The binder covers a mostly β-strand surface of a DUF1934 domain-containing protein from Mogibacterium, where hydrophobic side chains lie among polar and charged ones. It meets this surface mainly with its second and third helices and its C-terminal tail. All structures and binding outcomes here come from computer predictions of the complex, not from measurement.

Target sequence: MAKNKATLRIRNRQYEESLEPSGNAFARKLTLDDEMEMITEATVYTKENSTYITYEESEKTGMQDSRTMIKLTGDIVEVHRYGKKKKNDGMNLDLHLEKGRRELVRYRLPVGSVNIETVTHDVTHDLDEEGFGKIFAEYSMYFGDETMGSRRNKLEMTIRPE

Starting binder, the first working design: MELRELVFEKLKERLIEEMGFSPREADRIIAVAGEILFKSPKSDFSYEEIEELIFDLGNIFWKYLGPFSDRRKNR

Backbone model:
């Protein structure tokens, strides 16, 4: 097990999804809606068959006072974010990205419920034994059913020695 | 204008100002809230019930559709 200081570069491109006719079927059209890039200090360590990358969130993401841990095991990327303030308890995130995975989470509320669905299209990575390199994930998220709002994320993380 | 519409307009402004949503994102949250209230067997909702629903949806939306976004920059 080795713990290393690293520089983490996160680039996320967010697209709106739509369907267009294409031959005898439909094809997805992606329209770039937003783009974020940040560079931050991180800690990288390996344990057993997993690589862990941990960093503190900043004001740029609006998640200050939160810590995020990214875990890579095989071709599975997990994202865990934990808020430190009581106001931020709703900002905790446990995301499981695995090519071909479709995950549905239902939140029950006093007056009804809402569904969140995550669809993972691709996960690739090229990390060395110390956890340096690149991780890429492409996934879509759906919020509710009547708004039909879906966002496709093309997430790239570059982990380099500090 | 209906009281519910006034409440939704006010809470949309609060989603934008207090949670940093774009107008489009806030509209989505309000639309989902409206669907939930419409489908509910209960016909009357207090301001506090609607407020709680909308901020609960805002927190869920932010949690899942906001990761890795530039949220606190003035855009």
């Amino acid at each position: 097990m080795a713990k290393n200081k690293a520089t983490l570069r996160i680039r996320n491109r967010q697209y709106e999804e739509s369907l267009e006719p294409s031959g005898n079927a439909f094809a997805r059209k992606l329209t770039l809606d937003d783009e974020m890039e940040m560079i931050t200090e991180a800690t990288v360590y390996t344990k057993e068959n997993s690589t862990y990358i941990t960093y503190e969130e900043s004001e740029k993401t609006g998640m200050q006072d939160s810590r995020t841990m990214i875990k890579l095991t095989g071709d599975i990327v997990e994202v865990h974010r934990y808020g430190k303030k009581k106001k931020n308890d709703g900002m905790n995130l446990d995301l499981h990205l695995e090519k071909g995975r479709r995950e549905l989470v239902r939140y029950r509320l006093p007056v009804g419920s809402v569904n969140i669905e995550t669809v993972t299209h691709d996960v690739t990575h090229d990390l060395d034994e110390e956890g340096f390199g690149k991780i890429f994930a492409e996934y879509s998220m759906y919020f509710g059913d009547e708004t039909m709002g879906s966002r496709r994320n093309k997430l790239e993380m570059t982990i380099r020695p500090e | 204008m209906e009281l519910r519409e006034l409440v939704f307009e006010k809470l949309k402004e609060r989603l934008i100002e207090e949670m940093g949503f774009s107008p489009r994102e806030a509209d989505r949250i309000i639309a989902v809230a409206g669907e939930i209230l419409f489908k509910s067997p209960k016909s009357d909702f207090s301001y506090e019930e609607i407020e709680e629903l909308i901020f609960d949806l805002g927190n869920i939306f932010w949690k899942y559709l906001g990761p890795f976004s530039d949220r606190r920059k003035n855009r």

## Trial 1: Along helix 2

The R28→A, E35→R and K39→L replacements seem to do nothing for predicted binding, so the working design stays. Binder position 28 trades a salt bridge with target E16 for contact with target M148, while binder R24 takes over the bridge, which may compensate. Positions 35 and 39 hardly reach the target in either form.

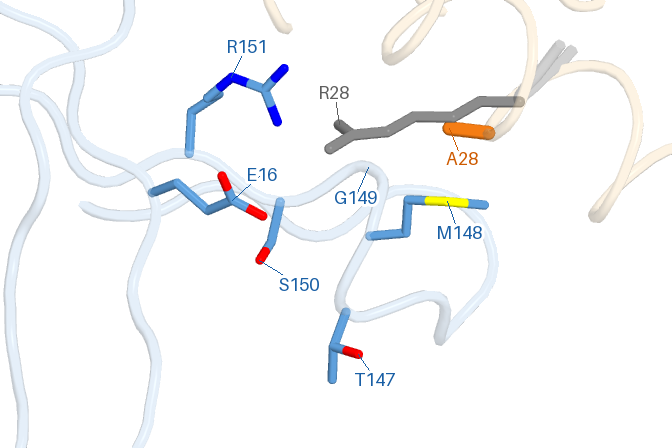
R28→A near target E16, M148 and R151, with the old side chain gray, the new one orange and target residues blue. These views use one predicted model apiece and draw its polar contacts as dashes; some don't hold up in repeat predictions, and the text doesn't count them.

## Trial 2: Positions 25, 52 and 72

E25→K with E52→W and R72→L is likely a large setback for predicted binding, and is dropped. Binder E25 originally pairs with target R151, E52 grazes target P110, and R72 rests on target E59. The variant cannot be placed reliably, so repulsion between the new lysine and target R151 is only a guess.

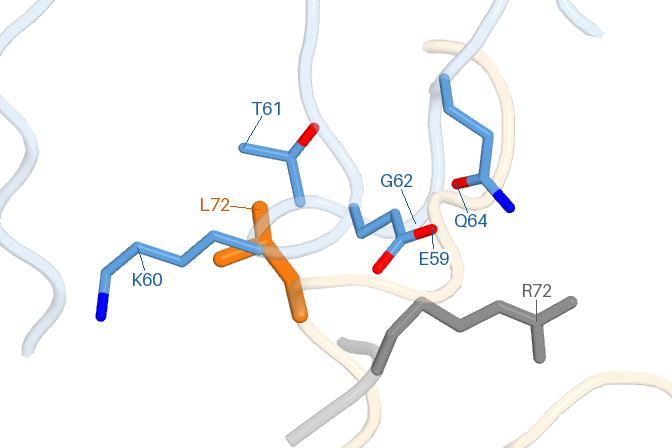
R72→L, laid onto the earlier design's pose, near target E59, K60 and T61.

## Trial 3: Loop positions

Predicted affinity with F45→Y, F68→Q and R72→K is compromised, and none is kept. Binder F68 nestles among target I10, N12, V79 and L155, whereas glutamine only brushes target M36 and M38. Position 72 loses target E59, and either ring at 45 meets target V111. Vacating the hydrophobic site is a plausible cost, though it is not isolated.

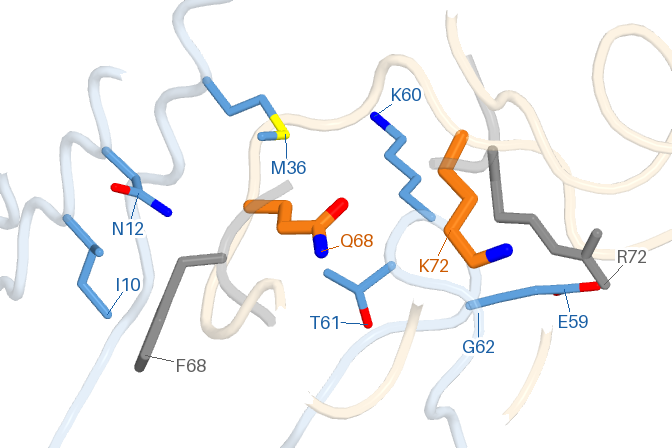
F68→Q and R72→K with target I10, N12, M36 and E59.

## Trial 4: The end of helix 3

Under L65→Q, predicted affinity goes up, and the glutamine joins the working design. Leucine lies against target M141 and F143. Glutamine keeps M141, reaches target R151 and makes a backbone hydrogen bond to target Q14. This spot borders both greasy and polar surface, which probably suits a side chain with a hydrocarbon stem and an amide tip.

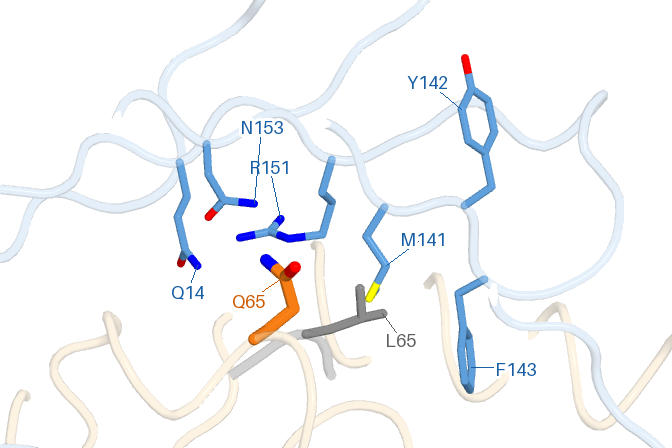
L65→Q with target Q14, M141, F143 and R151.

## Trial 5: A tail lysine

The K73→T replacement seems to make no difference to computed binding, so lysine stays. Neither side chain holds a lasting contact with the target. The salt bridge from binder R75 to target D34 disappears at no evident cost.

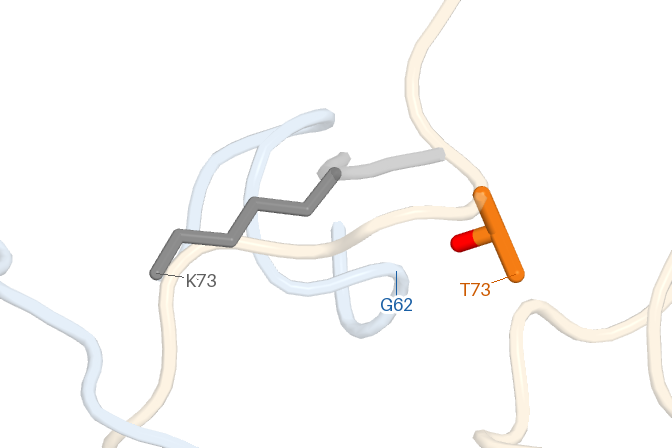
K73→T near target G62, with the old binder laid onto the new pose.

## Trial 6: Along helix 3

E49→I with E52→K and I60→M is likely a setback for modelled binding, and is discarded. Binder I60 fits against target Y107, I116 and F143; methionine keeps Y107 but exchanges the others for target L109. Positions 49 and 52 are marginal to the interface, so the loss may reflect a better fit for compact, branched isoleucine.

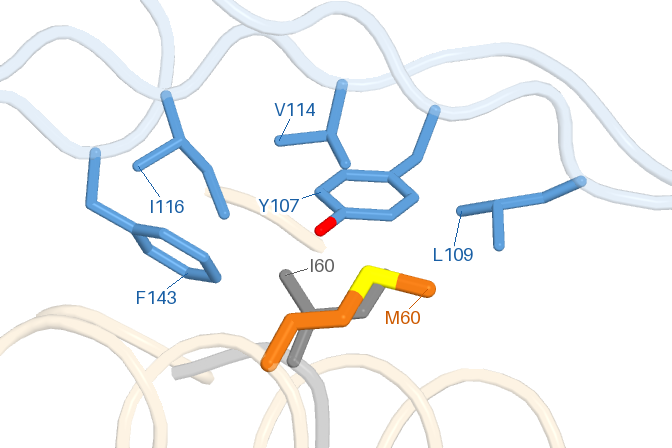
I60→M with target Y107, L109, I116 and F143.

## Trial 7: Positions 53, 63 and 67

Predicted affinity with L53→F, K63→M and P67→G is improved, and all three are carried forward. On helix 3, the larger F53 spans target L109 as well as V111. Binder position 63 gives up hydrogen bonds to target N92 and Y107 and settles against the target's own M63 and M91. In the tail, glycine loses proline's contact with target L93.

Binder I36 also gains target G112 and V114, and binder L37 gains target V111. Broader hydrophobic coverage may explain the result, but no single replacement can claim it.

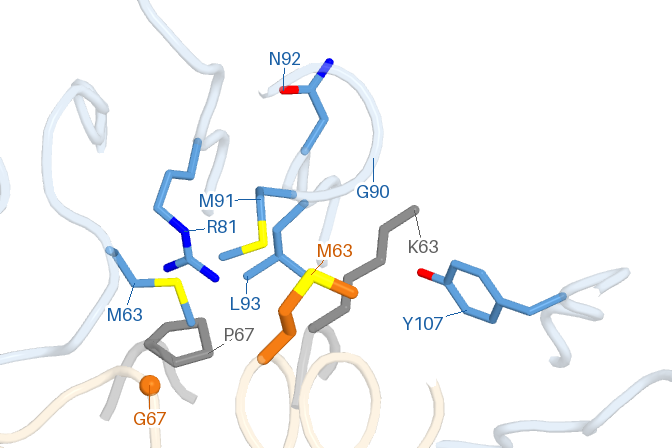
K63→M and P67→G with target M63, R81, M91, L93 and Y107.

## Trial 8: Three amides

Under E35→N, E49→Q and L57→Q, expected affinity goes down sharply, so the working design stands. Position 35 loosens its hold on target M148, and 49 remains peripheral. On helix 3, Q57 still touches target V114 and F143, as leucine does. Touching is not the same as matching, though: an amide there probably sheds water without finding hydrogen bond partners.

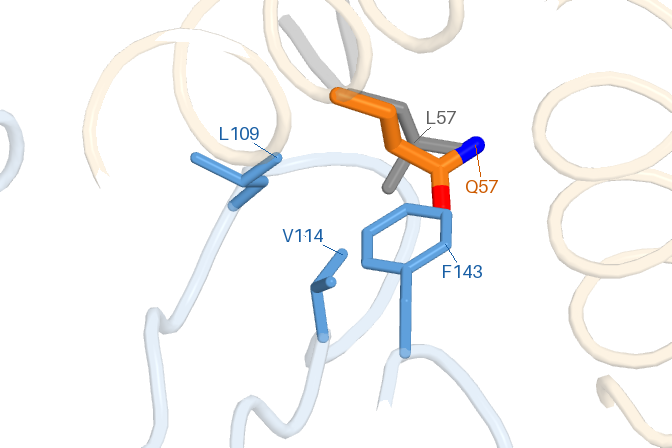
L57→Q with target L109, V114 and F143.

## Trial 9: Positions 49, 57 and 72

The E49→L, L57→E and R72→Y replacements seem to hurt predicted binding badly, and are rejected. No dependable complex emerges, leaving only the old contacts as clues. Glutamate at 57 would put a charge against nonpolar target V114 and F143, and tyrosine cannot reproduce the salt bridge that binder R72 now makes with target D34.

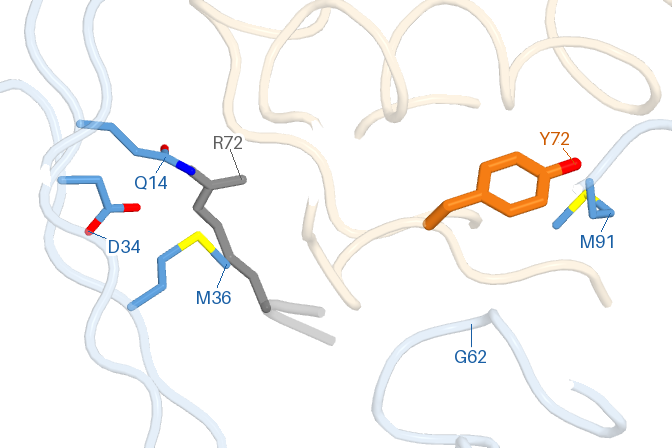
R72→Y, laid onto the earlier design's pose, near target Q14, D34 and M36.

## Trial 10: Positions 53, 64 and 75

F53→K with Y64→F and R75→Y is likely a major setback for computed binding, and is not kept. The variant's placement is uncertain. Lysine would bring charge to target L109 and V111, and phenylalanine lacks the hydroxyl that binder Y64 offers to target Y107. Binder R75 only skims the target beforehand, making the helix 3 replacements the likelier culprits.

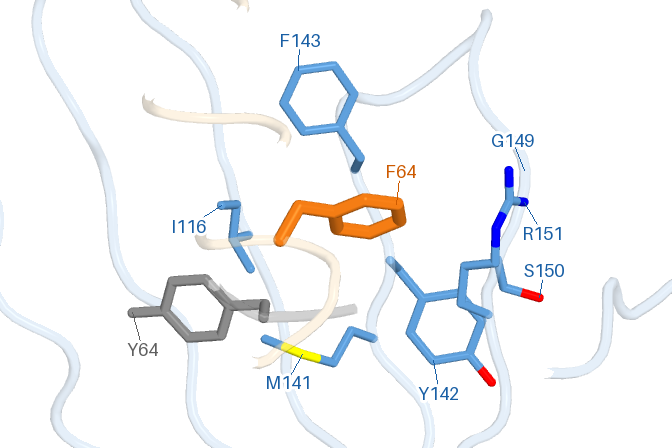
Y64→F with target I116, M141, F143 and R151.

## Trial 11: Two arginines and a serine

Modelled affinity with R24→S, R28→L and S69→T is improved, giving a new working design. On helix 2, position 24 swaps a salt bridge with target D33 for hydrogen bonds to target E16 and R151. Position 28 loses its bridge to E16, but leucine lies against target F143, M148 and R151. In the tail, T69 keeps serine's contacts with target M36 and E37. Possibly leucine extends the hydrophobic interface while S24 satisfies its polar edge.

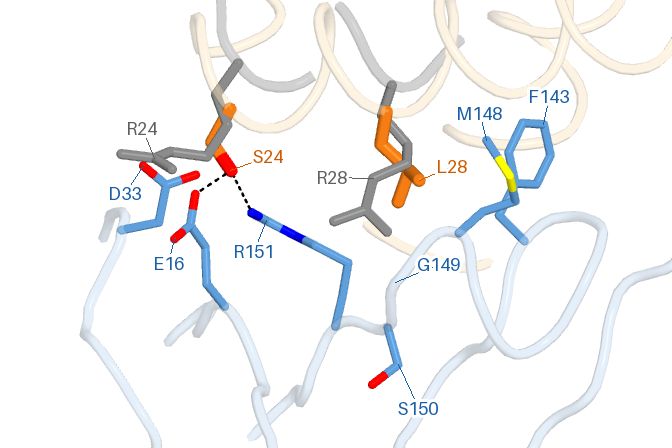
R28→L and R24→S with target E16, D33, F143, M148 and R151.

## Trial 12: Positions 53, 62 and 70

Under F53→L, W62→Q and D70→E, predicted affinity goes down, and the set is dropped. Binder L53 no longer reaches target L109. Q62 retains a hydrogen bond to target T61 but loses target M63, and E70 loses the backbone pairing with target E37. Any of these losses could contribute.

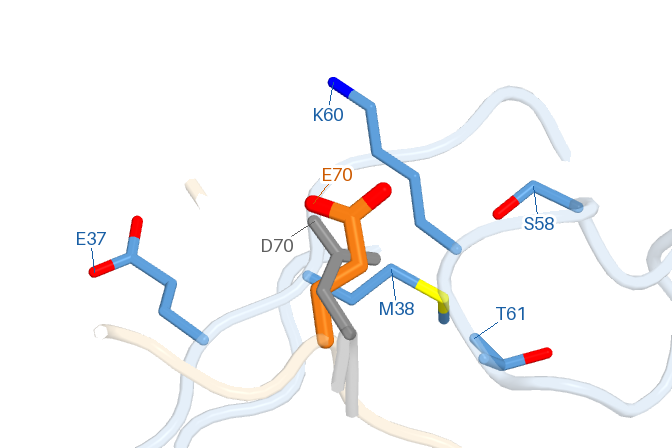
D70→E with target E37, M38 and K60.

## Trial 13: Positions 28, 62 and 67

The L28→E, W62→Y and G67→M replacements seem to hurt modelled binding, and are left behind. Binder E28 gains a salt bridge with target R151, but binder E25 loses its own. E28 also gives up target M148 and sits near the like charge of target E146, so the new bridge may be a poor trade. Y62 preserves tryptophan's contacts, while M67 reaches target L95 and Y139 but lacks glycine's backbone hydrogen bond to target R81.

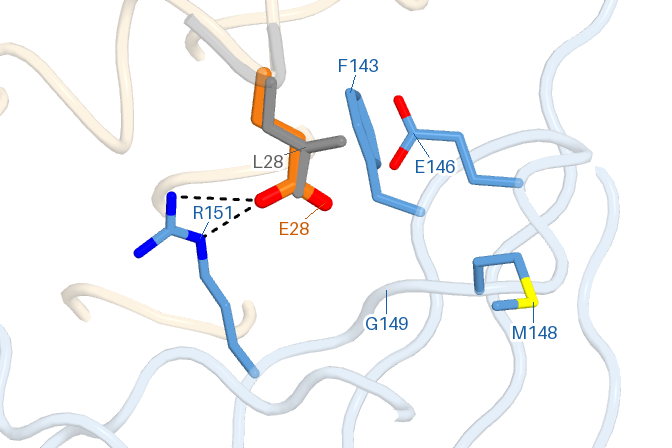
L28→E with target F143, E146, M148 and R151.

## Trial 14: One hydroxyl

Y64→F alone is likely a setback for predicted binding, so tyrosine stays. The ring still sits among target L93, L95, Y107, I116 and M141, but the hydrogen bond to Y107 and the contact with target T118 vanish. With nothing else replaced, this points to a useful role for the hydroxyl within a largely hydrophobic site.

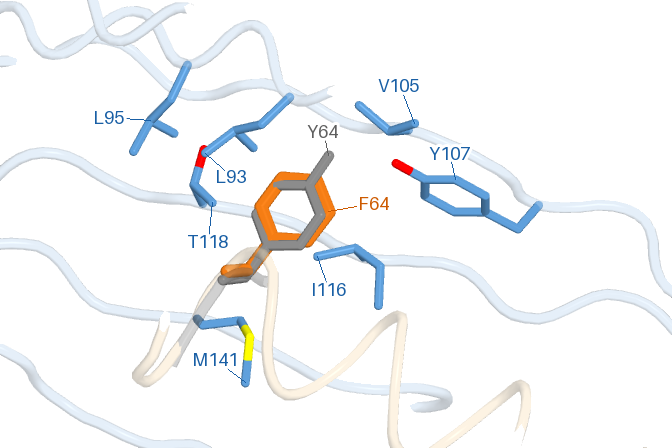
Y64→F with target L93, L95, Y107, I116, T118 and M141.

## Trial 15: Positions 61, 63 and 65

Computed affinity with F61→V, M63→E and Q65→Y is severely compromised, and none is adopted. The smaller V61 keeps target F143 but loses target M141 and R151. Y65 lacks the hydrogen bonds that binder Q65 now makes with target N12 and N153. Binder E63 leaves target M91 and forms a salt bridge with target R81, which apparently cannot offset the combined losses on helix 3.

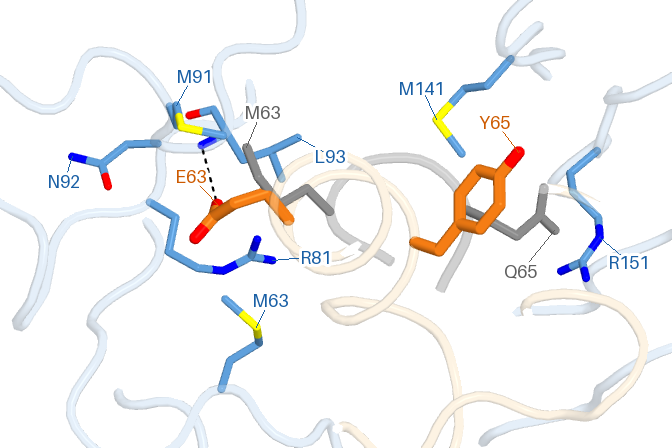
Q65→Y and M63→E with target R81, M91, M141 and R151.

## Trial 16: Along the tail

Under T69→A, D70→E and N74→D, expected affinity goes down, so the tail stays as it is. Positions 69 and 70 keep their partners, and the contacts explain little there. Binder D74 loses asparagine's hydrogen bond to the backbone of target K60, perhaps because a carboxylate cannot donate one. Binder F68 also slips away from target L93.

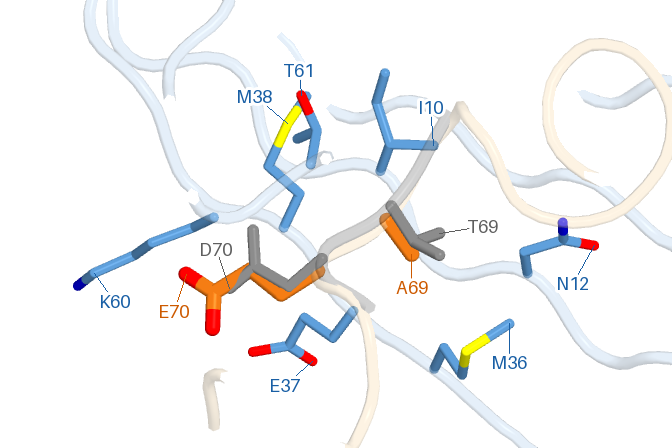
D70→E and T69→A with target M36, E37, M38 and K60.

## Trial 17: Aliphatic side chains

The F53→L, M63→L and Y64→I replacements seem to hurt predicted binding greatly, and are discarded. Binder I64 loses target L93, L95 and T118, along with the hydrogen bond to target Y107. L53 again misses target L109, and L63 exchanges target M91 for R81 and L93. Underfilling the tyrosine's site is a reasonable explanation, though the other replacements may share the blame.

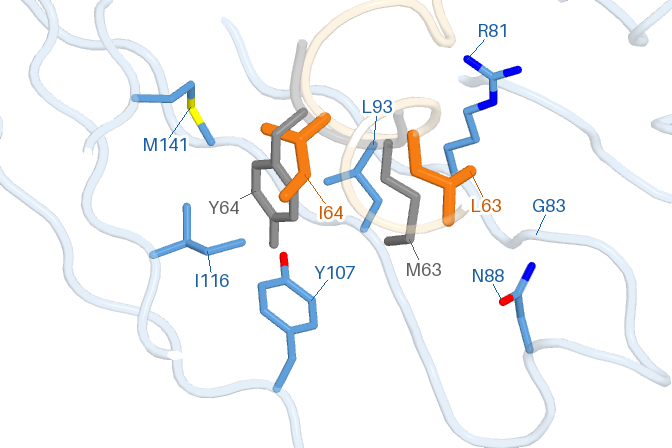
Y64→I and M63→L with target R81, L93, Y107, I116 and M141.

## What this target wants

The best design is the one from trial 11, predicted to bind far better than the start. It carries R24→S, R28→L, L53→F, K63→M, L65→Q, P67→G and S69→T.

Final binder: MELRELVFEKLKERLIEEMGFSPSEADLIIAVAGEILFKSPKSDFSYEEIEEFIFDLGNIFWMYQGGFTDRRKNR

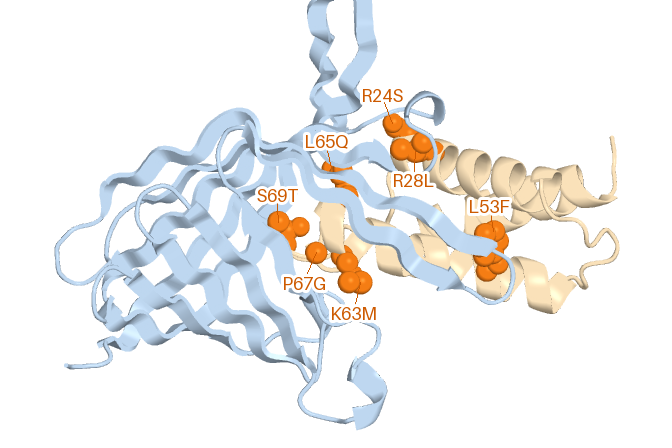
The final complex, with the target pale blue, the binder pale orange and side chains that differ from the start as orange spheres.

The predictions favor a continuous hydrophobic face on helix 3, with binder F53, L57, I60 and F61 covering target Y107, L109, V111, V114, I116, M141 and F143. Leucine at binder 28 and methionine at 63 extend that coverage, and binder F68 fills the site by target V79 and L155. These preferences come from grouped replacements, so each is tentative.

The clearest evidence favors tyrosine at binder 64, supplying both a ring and a hydroxyl, and glutamine at 65, where the surface turns polar. Around the edge, the favored design keeps binder S24 and E25 beside target R151, glycine at 67, and tail hydrogen bonds to target E37 and K60.

The predictions argue against polar or charged side chains at binder 53 and 57, smaller ones at 53, 61 and 64, and new salt bridges bought at the expense of existing hydrophobic contacts and hydrogen bonds.